Engineer: How does a nanobody grip a surface where oily side chains lie among charges of both signs? The target is a DUF3221 domain-containing protein from Rubinisphaera.

Target sequence: MYLVLACGLLVLAGCGGSGDVTRGDVVGTVTFNGEPVEEGFIQFIPVPGVEGAPVKLWIRDGKFDSTRDEIDNRGIPVGMNRVEIIGRKATGKQIKVMGEVEDEVIQFIPARYNEESELQLDVPAKQITHDFELTE

Starting nanobody: QVKLQESGGGLVQPGGSLRLSCASSVPDLNVNYEGWYRQAPGKQRELVAGIRYTGSTRYADSVKGRFTISRDDAKNTVFLQMNSLTTEDTAVYYCNALYGGRPSTEEYWGQGTQVTVSS

Predicted complex (target, then binder):
């Protein structure tokens, strides 16, 4: 019974399509100037030569968890990954979005942690904890 | 500098379908919303469909049930599937995006793609 679905067993190694990529997991926190980043995204981008596609995770209440993220819970490609982090916060102003009034939300993390990021993390084939302490 | 590039417009008969694409030149990690607007000759630009960074969508009443907006993060691309087209859908369709920006939000528009629905 299970062994047929252990398509699972043997074919799991090949079942996931891009799942030929070995994956680990990263769980941790993100702070900026000592304060939790209440909302944002963290993206793990395999460096050239490392197999896999980028993985984007929510940051909520200063935390991220690749094992159960709402966007992507497949895990992080094993190997060196470049890390991009953004934080989102309201400015206190309102704007019109698609005909409705909404709070203006901006990105507040310096470019050296996202578009110009030199952050890297070597992800092993297991779950690790890693905290990012960002500063101005 | 962000560049938005529309494609997929053209000529189609009433009742037909088209799929519009909007590719962004930058990663979308910092986008707040993306959307499609349209403008017929002599009319003001109007919202067609939008999608927020959360995945939440909104549609103009005139296109509900016929059009579907979707997003492919891996391709940095937003799509507009347009079904059951009528001559009233004839317009230039523009892609639009609002980025979080720093210190303030930044809004970008594509150049537009013509959609013509005609027998």
């Amino acid at each position: 019974m299970y062994l047929v679905l252990a398509c699972g067993l043997l074919v799991l190694a090949g079942c996931g399509g891009s799942g030929d990529v070995t994956r680990g997991d990263v769980v941790g926190t993100v702070t900026f100037n000592g304060e939790p980043v209440e909302e944002g995204f963290i993206q793990f981008i395999p460096v050239p030569g490392v197999e896999g596609a980028p993985v984007k995770l929510w940051i909520r209440d200063g935390k991220f968890d690749s094992t159960r993220d709402e966007i992507d819970n497949r895990g992080i490609p094993v190997g060196m990954n470049r890390v991009e982090i953004i934080g989102r916060k309201a400015t206190g102003k309102q704007i019109k979005v698609m005909g409705e009034v909404e709070d203006e939300v901006i990105q507040f993390i310096p470019a050296r942690y996202n578009e110009e990021s030199e952050l890297q993390l070597d992800v092993p084939a297991k779950q690790i904890t890693h905290d990012f302490e960002l500063t101005e | 500098q962000v560049k938005l590039q529309e494609s997929g417009g053209g000529l189609v008969q009433p009742g037909g379908s088209l799929r519009l694409s909007c590719a962004s030149s930058v990663p979308d990690l910092n986008v707040n919303y993306e959307g499609w607007y349209r403008q017929a000759p002599g009319k003001q630009r109007e919202l067609v469909a939008g999608i927020r960074y959360t995945g939440s969508t909104r549609y103009a009443d005139s296109v509900k049930g016929r059009f579907t907006i979707s997003r492919d993060d891996a391709k940095n691309t937003v799509f507009l599937q347009m079904n059951s087209l009528t001559t009233e859908d004839t317009a230039v369709y523009y892609c639009n995006a609002l980025y979080g920006g720093r210190p303030s939000t930044e809004e970008y528009w594509g150049q537009g793609t013509q959609v013509t629905v005609s027998s």

Analyst: It has to cover the oily patches without stranding charged groups away from water or a partner. All structures and outcomes here are computed, not measured. Numbering runs sequentially along each chain, with no antibody scheme. Each variant is built on the best design so far, the reference, and compared with it.

Engineer: What does the binder's Asn30→Val do in CDR1?

Analyst: It comes out behind in the prediction. Asn30 touches the target's Gln107, and valine adds Arg88, Val105 and Ile106. However, the binder's Leu29 leaves the target's Phe41, Lys56 and Ile86, which may outweigh the new packing.

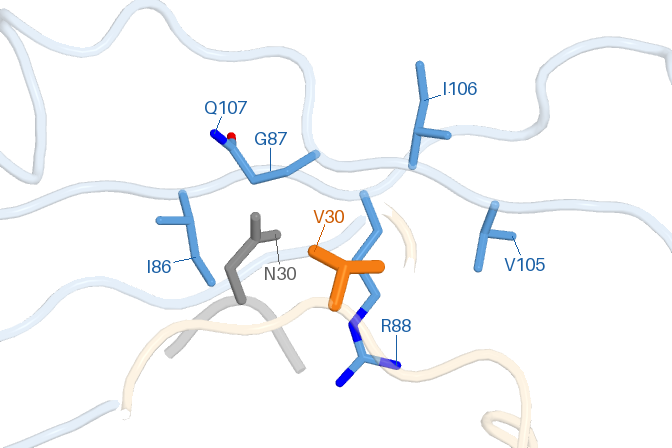
Asn30→Val near target Arg88, Val105, Ile106 and Gln107, with the old side chain gray, the new orange and target residues blue. The close-ups each come from a single predicted structure, whose polar contacts are dashed; the text goes by what most predictions agree on, which may be fewer bonds.

Engineer: And Leu29→Ile with Asn30→Phe?

Analyst: A predicted loss. Phe30 reaches the target's Arg88, Val105 and Ile106, but Ile29 keeps none of leucine's steady contacts. Hydrogen bonds from binder Asn32 to target Arg88 and binder Tyr53 to target Glu39 also go.

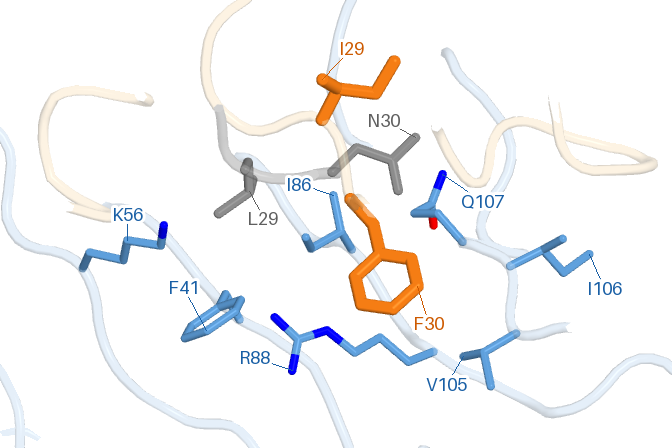
Leu29→Ile and Asn30→Phe with target Phe41, Lys56, Ile86 and Arg88.

Engineer: What about Asp28→Ser?

Analyst: The prediction is essentially level. Neither side chain holds steady contact with the target, so Asp28 stays.

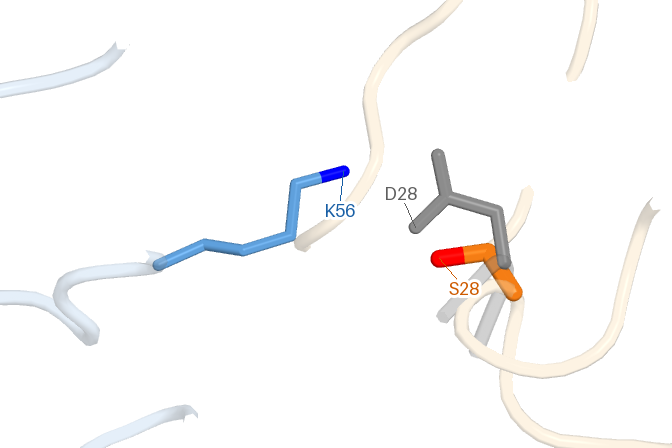
Asp28→Ser beside target Lys56.

Engineer: Suppose we combine Leu29→Phe, Tyr33→Lys, Tyr53→Val and Leu98→Met.

Analyst: That is a far poorer predicted binder, with no reliable placement on the target. It replaces Leu29 on the target's Phe41 patch, Tyr33 on its Val97, and Tyr53, which bonds to its Glu39 and Arg88. No single change can be blamed.

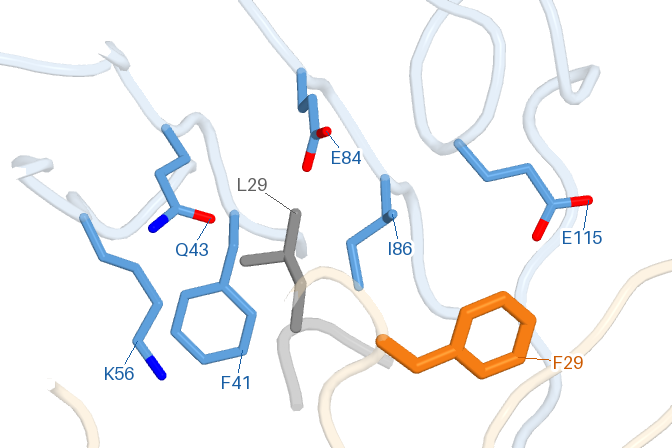
Leu29→Phe, laid onto the earlier pose, with target Phe41, Gln43, Lys56 and Ile86.

Engineer: How about Leu29→Pro, Asn30→Asp, Gly50→Arg and Gly100→Pro?

Analyst: This variant falls behind in the prediction. The pose shifts, with Arg50 pairing with the target's Glu102 and Pro100 settling against its Arg88 and Val105. But Pro29 retains only the target's Lys56, and the binder's Asn32 loses both hydrogen bonds.

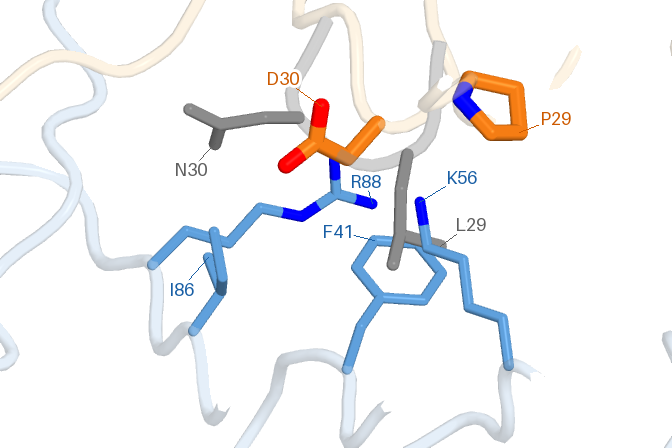
Leu29→Pro and Asn30→Asp, with the old binder laid onto the new pose, near target Phe41, Lys56, Ile86 and Arg88.

Engineer: And Leu29→Ile, Asn30→Phe, Gly50→Lys and Gly100→Met?

Analyst: A predicted gain, and all four carry forward. Where the glycines hardly reached the target, Lys50 in CDR2 forms a salt bridge with its Glu102, and Met100 in CDR3 covers its Arg88, Val105 and Ile106. Ile29 holds the target's Lys56, Glu84 and Ile86, while Phe30 lies on its Ile86, Gln107, Asn114 and Glu115.

The same two CDR1 changes lost on their own, so Lys50, Met100 or both make the difference. Perhaps methionine fills the patch Phe30 took earlier, letting CDR1 sit differently.

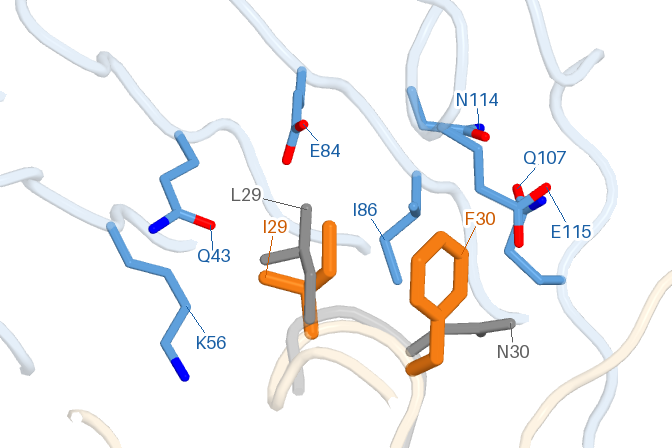
Leu29→Ile and Asn30→Phe with target Lys56, Glu84, Ile86, Asn114 and Glu115.

Engineer: What happens with Pro103→Thr in CDR3?

Analyst: It comes out ahead in the prediction and joins the reference. Both residues only graze the target's Ile106, so the effect looks indirect, possibly from freeing the backbone of proline's ring. The binder's Asn32 bonds to target Arg88 again, Lys50 adds target Glu100, and Thr54 meets target Trp58.

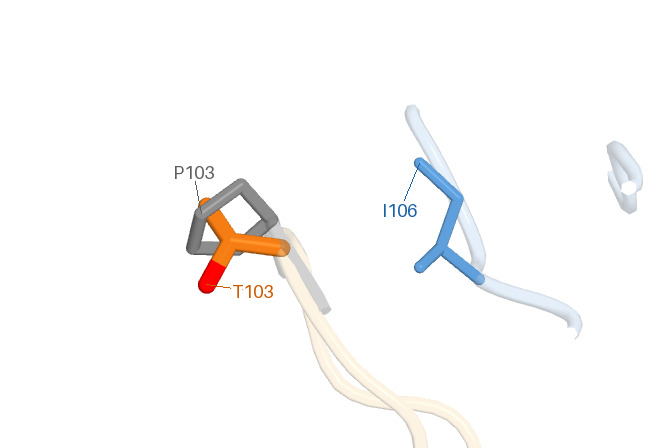
Pro103→Thr beside target Ile106.

Engineer: Take Asp28→Tyr, Ile29→Leu, Arg102→Ile and Glu107→Trp.

Analyst: They make a poorer predicted binder. Leu29 and Trp107 broaden their packing, but two salt bridges vanish: Asp28 with the target's Lys56, and Arg102 with its Glu136. Isoleucine also lacks arginine's hydrogen bond to the target's Phe108 backbone. Extra oily contact apparently does not compensate.

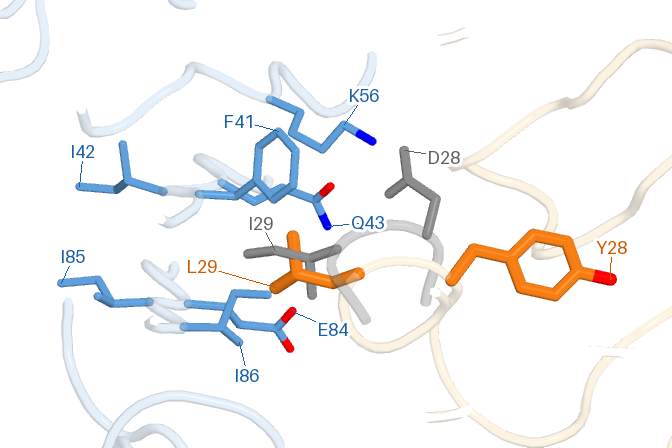
Asp28→Tyr and Ile29→Leu with target Phe41, Gln43, Lys56, Glu84 and Ile86.

Engineer: What of Asn32→Asp with Thr105→Val?

Analyst: A large predicted loss. Asp32 turns a hydrogen bond with the target's Arg88 into a salt bridge, but valine gives up threonine's bonds to the target's Glu104 and Val105 and its packing on Ile95. The binder's Arg102 also loses its bond to target Phe108, so disturbed CDR3 seating may be responsible.

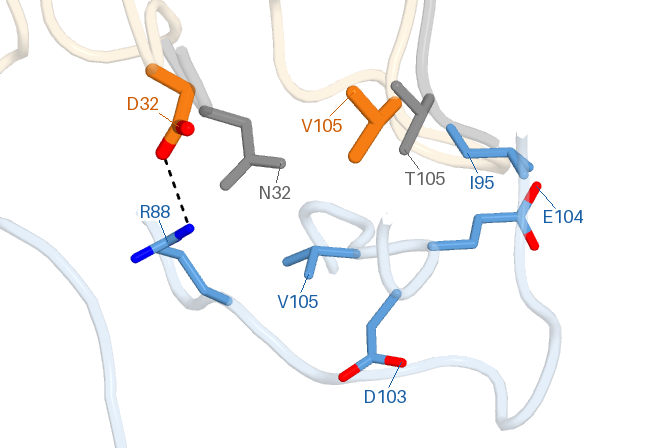
Asn32→Asp and Thr105→Val with target Arg88, Ile95, Glu104 and Val105.

Engineer: And Phe30→Gly alone?

Analyst: It ends up behind in the prediction. The ring's contacts with the target's Ile86, Gln107, Asn114 and Glu115 all disappear. Because this change is isolated, it supports a real role for the side chain, though glycine may also loosen the loop.

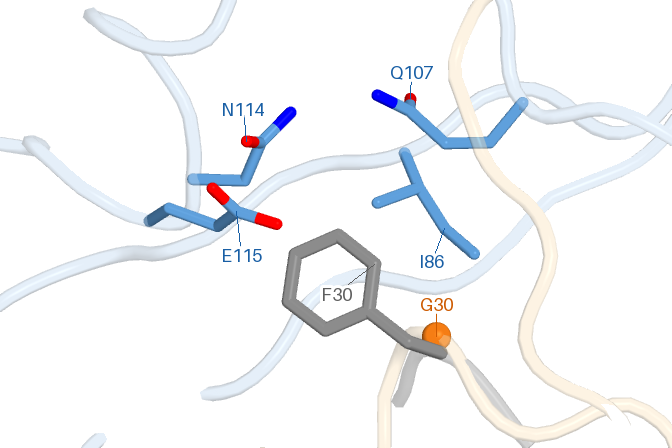
Phe30→Gly with target Ile86, Gln107, Asn114 and Glu115.

Engineer: How does Arg58→Asn fare with Thr105→Val?

Analyst: The pair is a predicted loss. Asn58 cannot replace arginine's salt bridge to the target's Glu100. Valine rests against the target's Glu104, again without threonine's hydrogen bonds or its contact with Ile95.

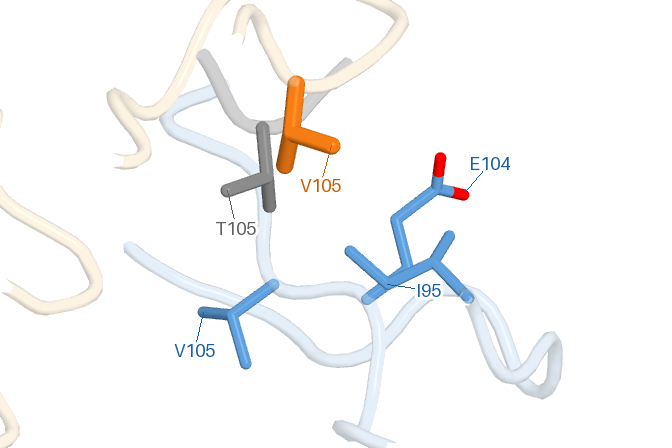
Thr105→Val with target Ile95, Glu104 and Val105.

Engineer: Consider Asp28→Ser, Asn32→Asp, Thr54→Asp and Arg58→Asn.

Analyst: This is a better predicted binder and becomes the reference. Asp32 pairs with the target's Arg88 and touches its Val105, while Asp54 keeps threonine's contact with its Trp58. Ser28 and Asn58 surrender salt bridges to the target's Lys56 and Glu100, so those are dispensable in this combination. The new pair with Arg88 is a plausible contributor, but nothing isolates it.

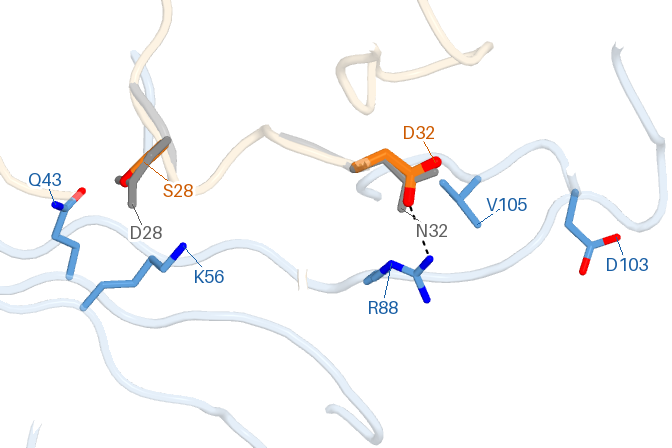
Asp28→Ser and Asn32→Asp with target Gln43, Lys56, Arg88 and Val105.

Engineer: What about Ile29→Phe, Asp32→Ser, Arg52→Glu and Asp54→Tyr?

Analyst: Far behind in the prediction. The rings add a little packing, Phe29 on the target's Ile85 and Tyr54 on its Phe41. However, Ser32 loses the salt bridge to target Arg88, and Glu52 loses the one to target Glu102. Putting an acid where a base met that acidic stretch is probably costly.

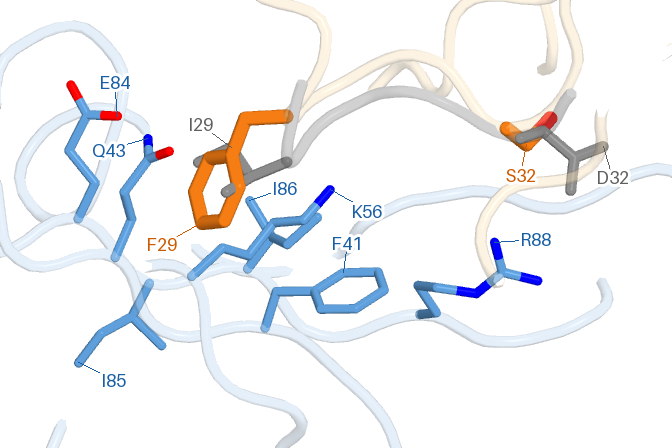
Ile29→Phe and Asp32→Ser with target Phe41, Ile85, Ile86 and Arg88.

Engineer: And Val31→Ile with Thr105→Val?

Analyst: A predicted gain, so both are kept. Position 31 has no steady target contact before or after. Valine again gives up threonine's hydrogen bonds, but now lies against both Ile95 and Glu104 of the target. The binder's Ser28 and Tyr99 gain hydrogen bonds to target Lys56 and Glu115. Since Thr105→Val also appears in two losing variants, either its value depends on context or Ile31 supplies the gain indirectly.

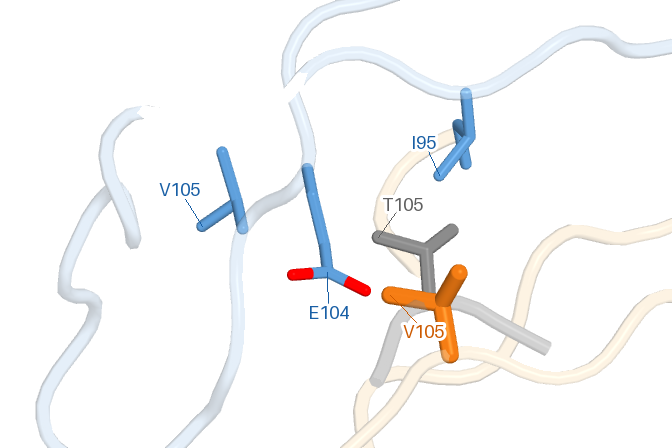
Thr105→Val beside target Ile95, Glu104 and Val105.

Engineer: How do Pro27→Asn, Tyr53→Glu, Met100→Tyr and Arg102→Leu compare?

Analyst: They give a much poorer predicted binder. Asn27 bonds to the target's Gln43 and Glu84, and both Glu53 and Tyr100 engage its Arg88. Yet position 53 leaves the target's Trp58, and Leu102 abandons arginine's hold on target Phe108, Ile109, Pro110 and Glu136. The new polar contacts seem insufficient to replace these.

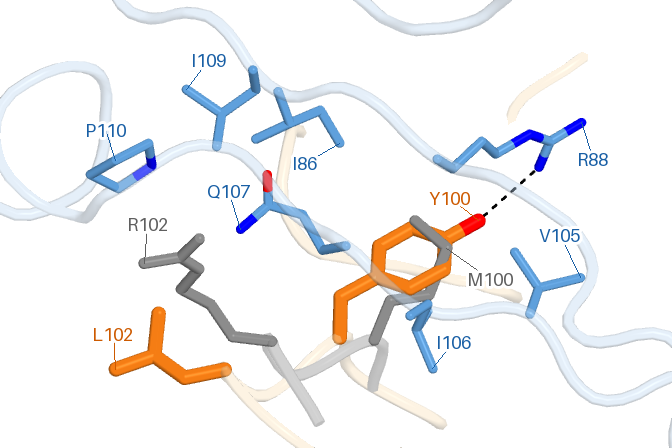
Met100→Tyr and Arg102→Leu with target Arg88, Val105, Gln107, Ile109 and Pro110.

Engineer: What do Phe30→Ala and Lys50→His do?

Analyst: The predicted loss is large. Alanine merely brushes the target's Ile86, and histidine, shorter than lysine and mostly neutral, touches its Met98 instead of pairing with its Glu102. The binder's Asp32 now lies near that same glutamate, suggesting repulsion as well.

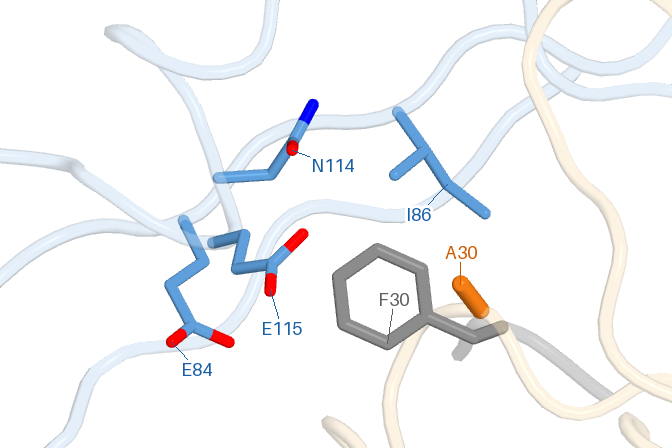
Phe30→Ala with target Glu84, Ile86, Asn114 and Glu115.

Engineer: And Pro27→Ile, Phe30→Leu, Tyr53→Leu and Glu107→Gly?

Analyst: The prediction is about even, and the reference stands. Ile27 gains the target's Glu84, Asn114 and Glu115, partly covering for the smaller Leu30. Leu53 keeps the target's Phe41 but trades its Trp58 and Arg88 for Lys56, while Glu107 had little contact to lose. The gains and losses may cancel.

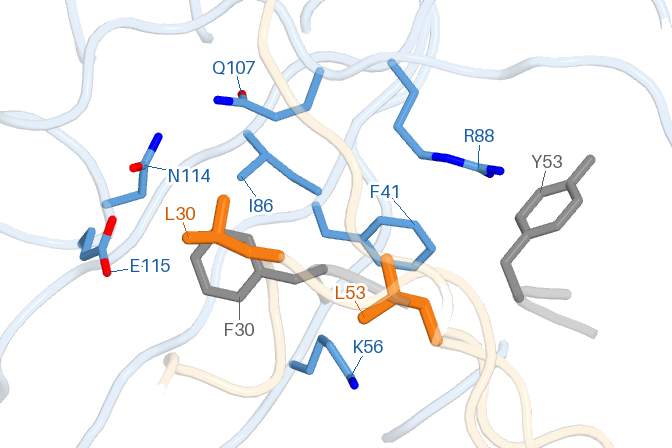
Phe30→Leu and Tyr53→Leu with target Phe41, Lys56, Gln107 and Glu115.

Engineer: What about Ile29→Leu, Tyr99→Val, Met100→Leu and Val105→Thr?

Analyst: That variant comes out behind in the prediction. Both leucines retain much of the earlier packing, and Thr105 restores its hydrogen bonds. But Val99 loses tyrosine's bond to the target's Glu115, and the binder's Arg52 parts from target Glu102, either of which could contribute.

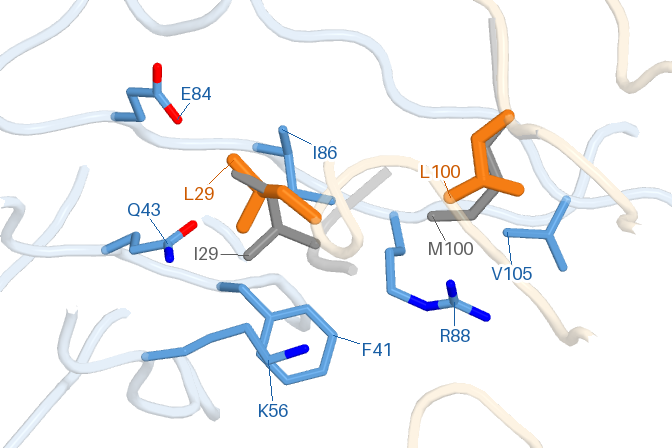
Ile29→Leu and Met100→Leu with target Phe41, Lys56, Ile86, Arg88 and Val105.

Engineer: Which design is best overall?

Analyst: The reference formed by adding Val31→Ile and Thr105→Val. It is a far better predicted binder than the start, with a confidently modelled interface. It also carries Ser28, Ile29, Phe30, Asp32, Lys50, Asp54, Asn58, Met100 and Thr103.

Its sequence: QVKLQESGGGLVQPGGSLRLSCASSVPSIFIDYEGWYRQAPGKQRELVAKIRYDGSTNYADSVKGRFTISRDDAKNTVFLQMNSLTTEDTAVYYCNALYMGRTSVEEYWGQGTQVTVSS

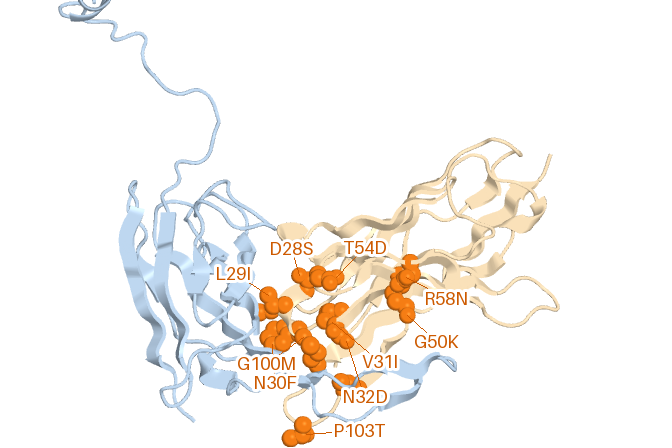
The final complex, with the target pale blue, the binder pale orange and side chains that differ from the start as orange spheres.

Engineer: So what does this target want from a binder?

Analyst: The predictions favor hydrophobic cover bordered by matched charges. For cover, that means aliphatic Ile29 on the target's Phe41 and Ile86, bulky Phe30 beside it, Tyr53 against the target's Phe41 and Trp58, and flexible Met100 over its Arg88, Val105 and Ile106. Leucines at 30 and 53 are tolerated in one combination.

For charges, they favor Asp32 facing the target's Arg88, Lys50 and Arg52 facing its Glu102, and Arg102 reaching its Glu136. Tyr99 adds a hydrogen bond to the target's Glu115.

They disfavor a tiny side chain at 30, and variants that drop the positive charge at 50, 52 or 102, though those charges are only removed alongside other changes. Much depends on context: threonine at 103 helps with almost no contact, while valine at 105 accompanies both losses and a gain, so each change needs judging together with the rest of the binder.